The target, a DinB family protein, offers a site where aromatic side chains lie among histidines and charged groups, spread over helices and loops. A binder has to cover the rings while finding partners for the polar atoms it takes out of water. The structures and binding outcomes described here were all computed, not measured.

Target sequence: MSEKSDLLRHFLASIAYHATKAIKDAPGCYQELDIGKGVRTPREILHHITGVLSYAHSFYEHYDTTYFEDKPWDGEVKHFYETLANLDRSLSEKRQGEVTEEQLLQGPLSDSMAHIGQLLMLRRLAGSPVPSENFIYADIRRGVVGPDQPEPVAPDEKP

Starting design, a 74-residue minibinder: SEIERRIARTEDKIPEARKDLAKAEENAARVRAAAGGDEEDPDVIAANAEVDRASGRLGRHMFHNKQLLEERKQ

The binder met the target with its second helix. Each step edited the current lead, initially the starting design, and was compared with it.

## Step 1: positions 52, 53 and 60

The edits were D to Q at position 52, R to H at 53 and R to N at 60. Binder D52 had rested on target H62, and R53 on target E98. R60 had lain against target Y55 and F59, hydrogen-bonded to S58 and paired with E98. The set was predicted to diminish binding sharply, and no reliable pose emerged. Asparagine probably lacked the reach of R60, though any edit could have contributed.

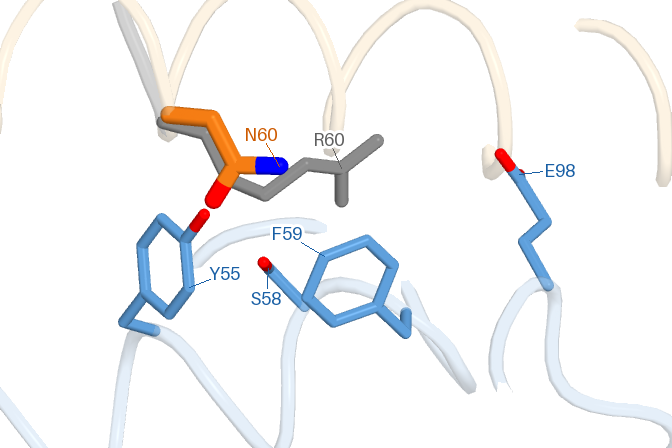
R to N at 60, overlaid on the earlier pose near target Y55, S58, F59 and E98, with the old side chain gray, the new orange and the target blue. Throughout, dashed lines are the polar contacts of just the one model drawn; a bond that most other predictions lack is treated as absent in the text.

## Step 2: positions 55, 62 and 67

This step changed S to F at position 55, M to S at 62 and Q to L at 67. Binder S55 had touched target H62 and hydrogen-bonded to the Y63 backbone, M62 had leaned on target F68, and Q67 had hydrogen-bonded to target H48. The variant came out far behind in the prediction, with its placement uncertain. Neither phenylalanine nor leucine could supply those side-chain hydrogen bonds, and serine offered F68 little surface.

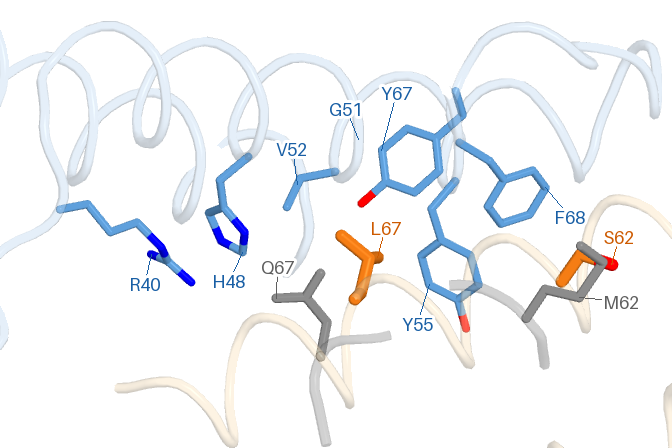
Q to L at 67 and M to S at 62, with target H48, Y67 and F68.

## Step 3: positions 55, 56 and 60

The binder went from S to N at position 55, G to S at 56 and R to I at 60. S55 and R60 had made the polar contacts described above, while G56 had grazed target S58 and Y63. These edits were predicted to destabilize the complex greatly. No dependable pose remained, perhaps because isoleucine could not hydrogen-bond to target S58.

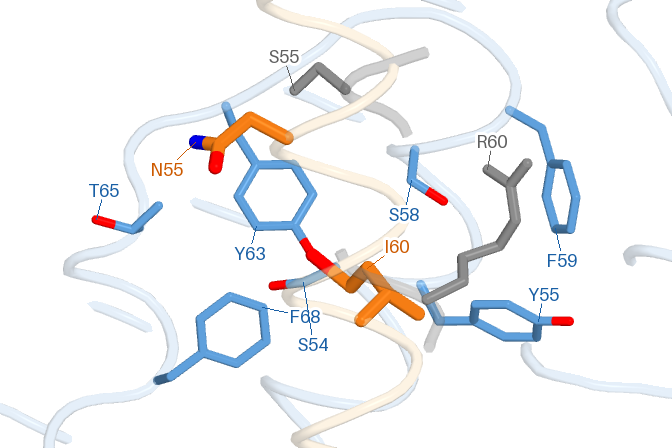
R to I at 60 and S to N at 55, with target Y55, S58, F59 and Y63.

## Step 4: positions 52, 59 and 70

The edits were D to N at position 52, G to Q at 59 and E to K at 70. Binder D52 had contacted target H62, G59 had skimmed target Y63 and F68, and E70 had formed a salt bridge with target R40. The combination was predicted to be very harmful and gave no trustworthy pose. Lysine may have repelled R40, or glutamine may have crowded the rings.

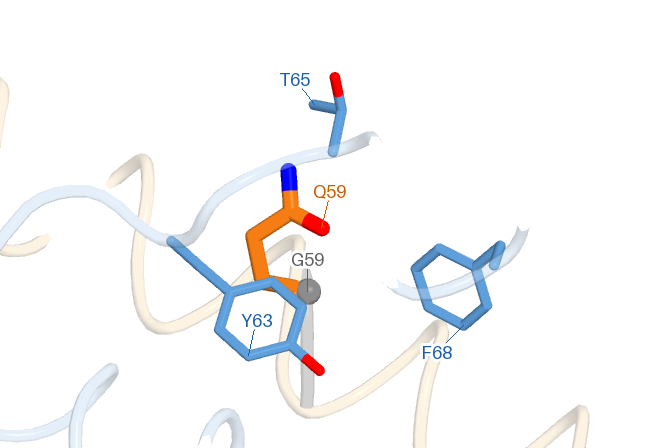
G to Q at 59, with target Y63, T65 and F68.

## Step 5: positions 60, 66 and 67

Here the changes were R to L at position 60, K to A at 66 and Q to M at 67. Binder R60 had bonded to target S58 and E98, K66 had lain across target Y67 and F68, and Q67 had bonded to target H48. Predicted binding diminished steeply, leaving the pose unresolved. Alanine presumably uncovered the rings, and the other replacements gave up polar partners.

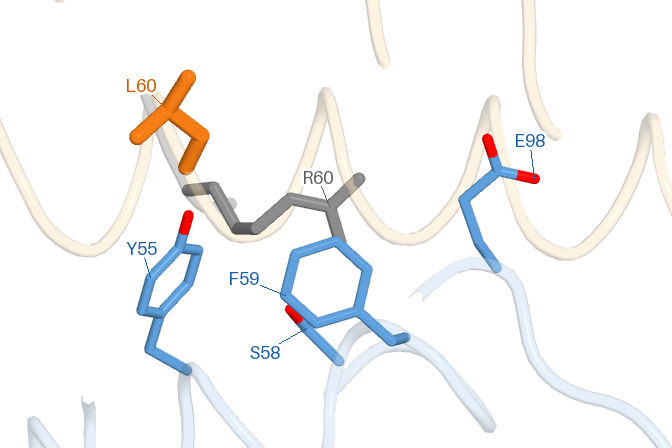
R to L at 60, with target Y55, S58, F59 and E98.

## Step 6: position 67

The only edit was Q to N at position 67, where glutamine had hydrogen-bonded to target H48. It was predicted to boost binding, and the variant became the current lead. The shorter N67 only brushed H48, and binder E70 lost its salt bridge with target R40. These contacts did not explain the gain.

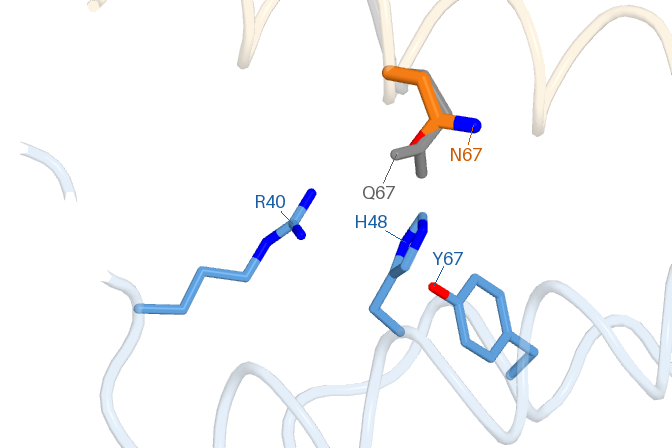
Q to N at 67, with target R40, H48 and Y67.

## Step 7: positions 52, 56 and 67

This step changed D to Y at position 52, G to L at 56 and N back to Q at 67. Binder D52 had met target H62, G56 had grazed target S58 and Y63, and N67 had brushed target H48. The prediction put the variant far behind, without a credible pose. The starting design had docked with Q67, so the added bulk at 52 or 56 seemed the likelier cause.

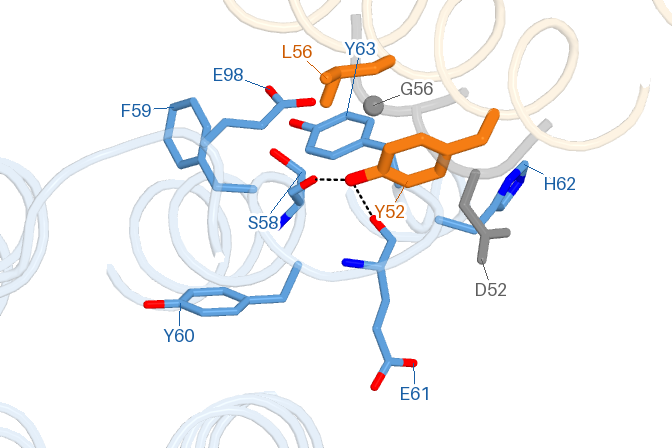
D to Y at 52 and G to L at 56, with target S58, E61, H62 and Y63.

## Step 8: position 5

The edit was R to E at position 5, in the first helix, where arginine had made no lasting target contact. It was predicted to be harmless but no improvement, and was not kept. E5 also stayed clear of the target. Binder E70 regained its bridge to target R40, suggesting that this pair alone counted for little.

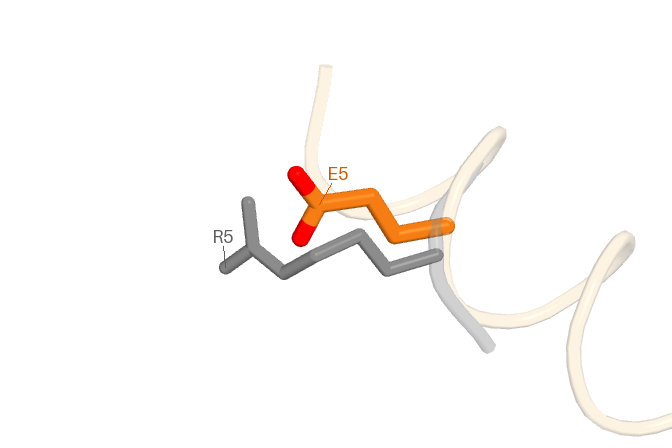
R to E at 5, with no target residue near enough to draw.

## Step 9: positions 52, 60 and 63

The edits were D to S at position 52, R to K at 60 and F to N at 63. Binder D52 had touched target H62, R60 had bonded to target S58, and F63 had nestled among target H48, G51, V52, Y55 and Y67. The complex was predicted to be strongly destabilized, and no pose was convincing. Asparagine probably left the ring's space unfilled, while lysine kept the charge of R60 without its hydrogen-bonding geometry.

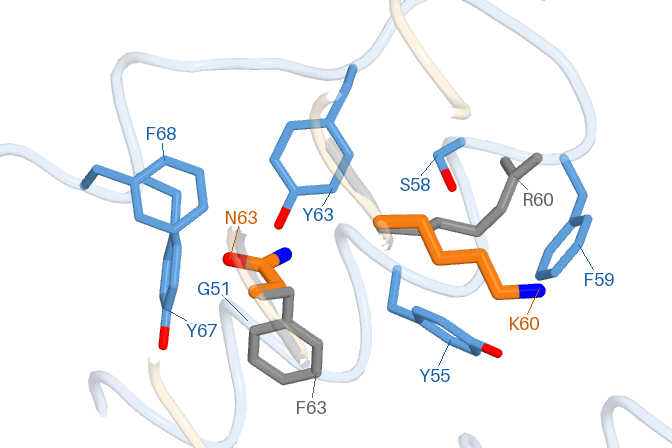
F to N at 63 and R to K at 60, overlaid on the earlier pose near target G51, Y55, S58 and Y67.

## Step 10: position 63

The single change was F to Y at position 63, adding a hydroxyl to the ring that sat over target G51 and V52. It was predicted to diminish binding greatly. The tyrosine still met target G51, Y55 and Y67 and picked up F68, but lost H48 and V52. The hydroxyl probably fitted poorly against this largely nonpolar floor and displaced the ring.

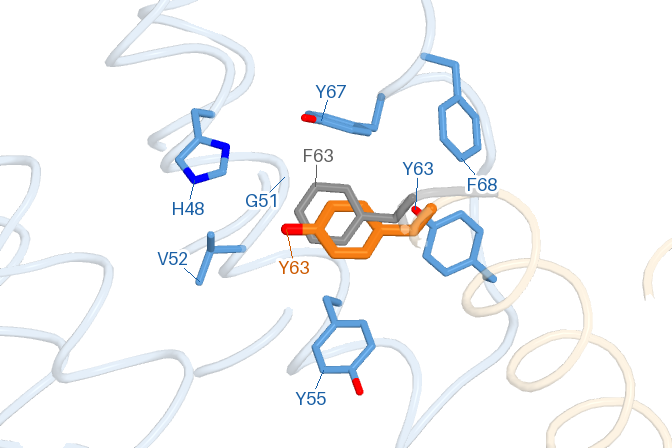
F to Y at 63, with target H48, G51, V52, Y55, Y67 and F68.

## Step 11: positions 52, 66 and 67

The binder changed from D to E at position 52, K to Q at 66 and N to G at 67. D52 had rested on target H62, K66 had covered target Y67 and F68, and N67 had brushed target H48. Together they were predicted to be very harmful. E52 kept H62 but approached target E61, Q66 scarcely reached the rings, and G67 made no lasting contact. Charge repulsion and thinner packing may both have mattered.

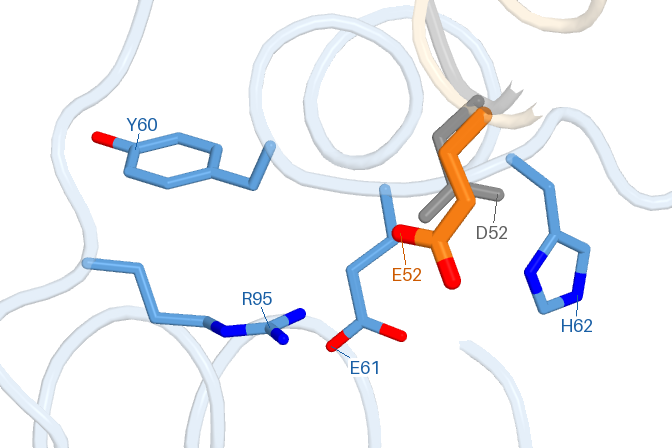
D to E at 52, with target Y60, E61, H62 and R95.

## Step 12: positions 52, 53 and 59

The edits were D to Y at position 52, R to K at 53 and G to L at 59. Binder D52 had contacted target H62, with R53 just reaching target E98 and G59 skimming target Y63 and F68. This variant fell far behind in the prediction and could not be placed reliably. Leucine may have been too large for the gap over glycine.

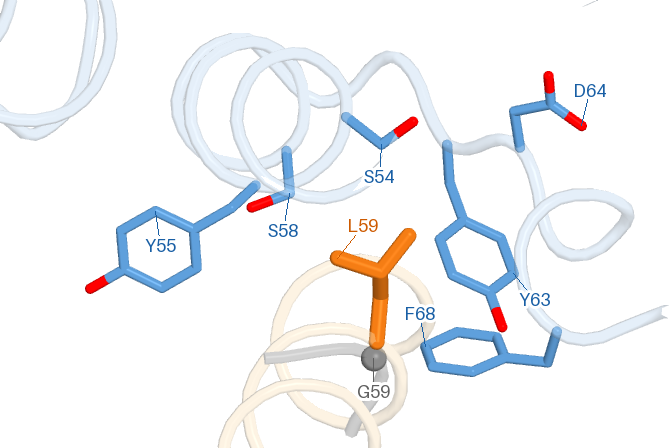
G to L at 59, with target Y55, S58, Y63 and F68.

## Step 13: positions 53, 63 and 67

This step changed R to S at position 53, F to P at 63 and N to I at 67. Binder R53 and N67 had lightly touched target E98 and H48, respectively, and F63 had sat over target G51. A large loss of binding was predicted, with no clear pose. Proline removed the aromatic ring and probably distorted the helix.

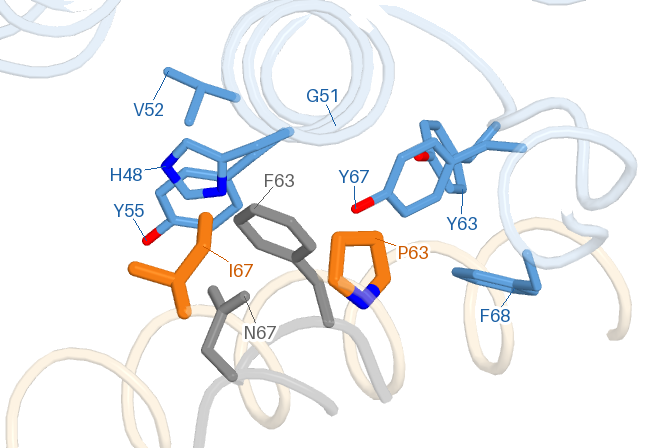
F to P at 63 and N to I at 67, with target H48, G51, Y55 and Y67.

## Step 14: positions 46, 52 and 69

The edits were A to E at position 46, D to T at 52 and L to E at 69. Only D52 had steadily touched the target, at H62. The set was predicted to stabilize the complex and was carried forward. T52 packed against target E61, both new glutamates stayed off the interface, and binder E70 paired with target R40 again. Removing a negative charge near E61 may have helped, but no variant isolated that edit.

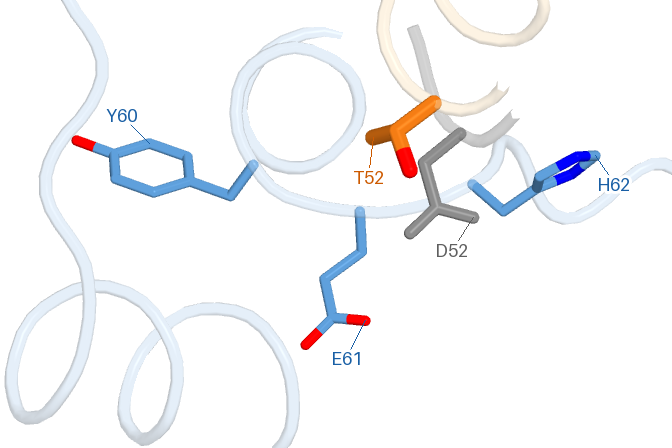
D to T at 52, with target Y60, E61 and H62.

## Step 15: positions 15, 48 and 62

The changes were P to K at position 15, N to D at 48 and M to R at 62. Binder M62 had leaned on target F68, while the others had no steady target contact. The variant came out ahead in the prediction and became the current lead. R62 still packed on F68, and K15 and D48 remained off the interface. Arginine can lie well against an aromatic face, and removing proline may have steadied the first helix, but the contributions could not be separated.

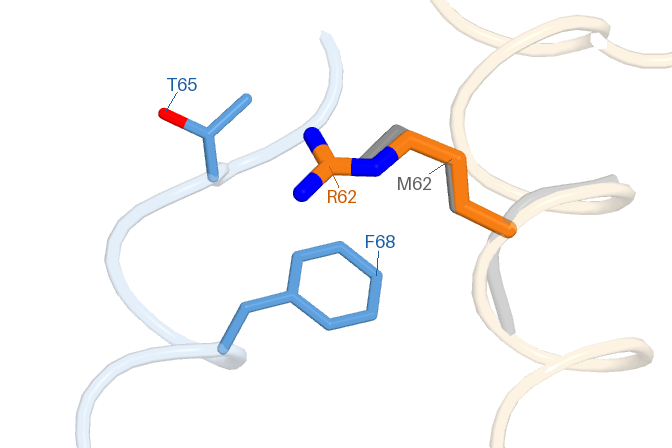
M to R at 62, with target T65 and F68.

## Step 16: positions 63, 66 and 74

The edits were F to N at position 63, K to R at 66 and Q to E at 74. Binder F63 had sat over target G51, K66 had covered target Y67 and F68, and Q74 had grazed target G38. They were predicted to destabilize the complex severely, and the pose was uncertain. Given step 10, losing phenylalanine was the likeliest cause.

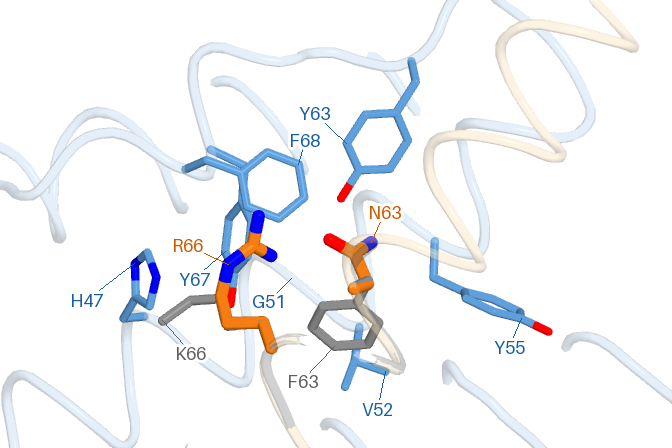
F to N at 63 and K to R at 66, overlaid on the earlier pose near target G51, Y55, Y67 and F68.

## Step 17: positions 53, 59 and 74

This step changed R to Y at position 53, G to S at 59 and Q to S at 74. Binder R53 had rested on target E98, G59 had skimmed target Y63 and F68, and Q74 had grazed target G38. The set was predicted to be highly harmful and yielded no reliable pose. Even serine may have crowded position 59, or the charge near E98 may have been missed.

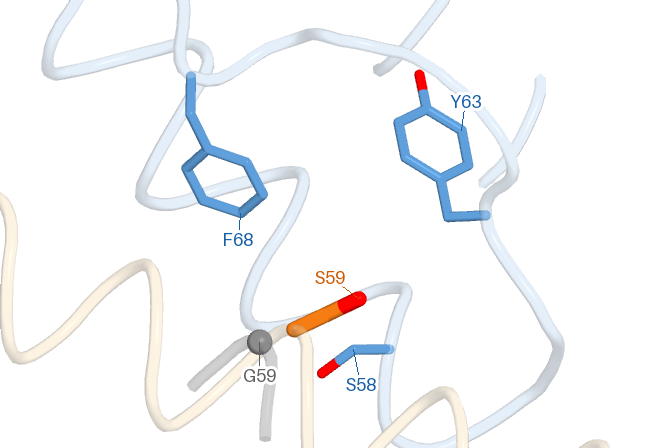
G to S at 59, with target S58, Y63 and F68.

## The final design and the site's preferences

The best design came from step 15 and carried the edits of steps 6, 14 and 15. It came out far ahead of the start in the prediction, with a confidently modelled interface.

Final sequence: SEIERRIARTEDKIKEARKDLAKAEENAARVRAAAGGDEEDPDVIEADAEVTRASGRLGRHRFHNKNLEEERKQ

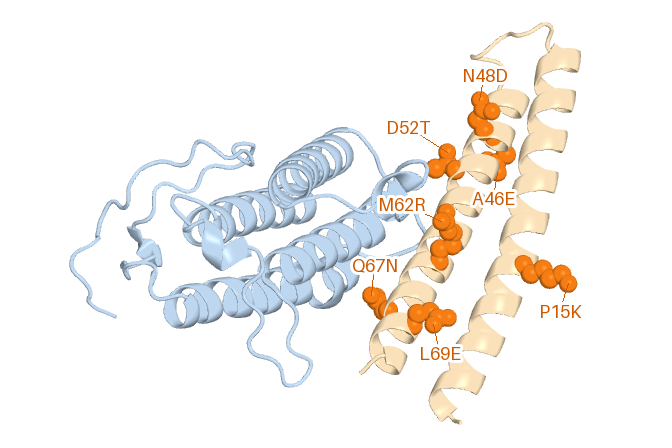
The final complex, with the target pale blue, the binder pale orange and side chains changed from the start as orange spheres.

The predictions favored phenylalanine at binder position 63, against target H48, G51, V52, Y55 and Y67, where even tyrosine was costly. Long, positively charged side chains covered the neighboring rings: R60 lay on target Y55 and F59 and hydrogen-bonded to S58, R62 lay on F68, and K66 on Y67 and F68.

Small polar residues suited the target's loop, with binder S55 bonding to the Y63 backbone and T52 to H62, on which binder V51 also packed. Binder R53 rested on target E98. Asparagine was preferred to glutamine at 67, and the bridge from E70 to target R40 came and went without tracking the outcome.

The predictions argued most directly against altering F63. They also discouraged replacing R60, S55 or K66, enlarging G56 or G59, and bringing negative charge close to target E61, although those lessons all came from combined edits.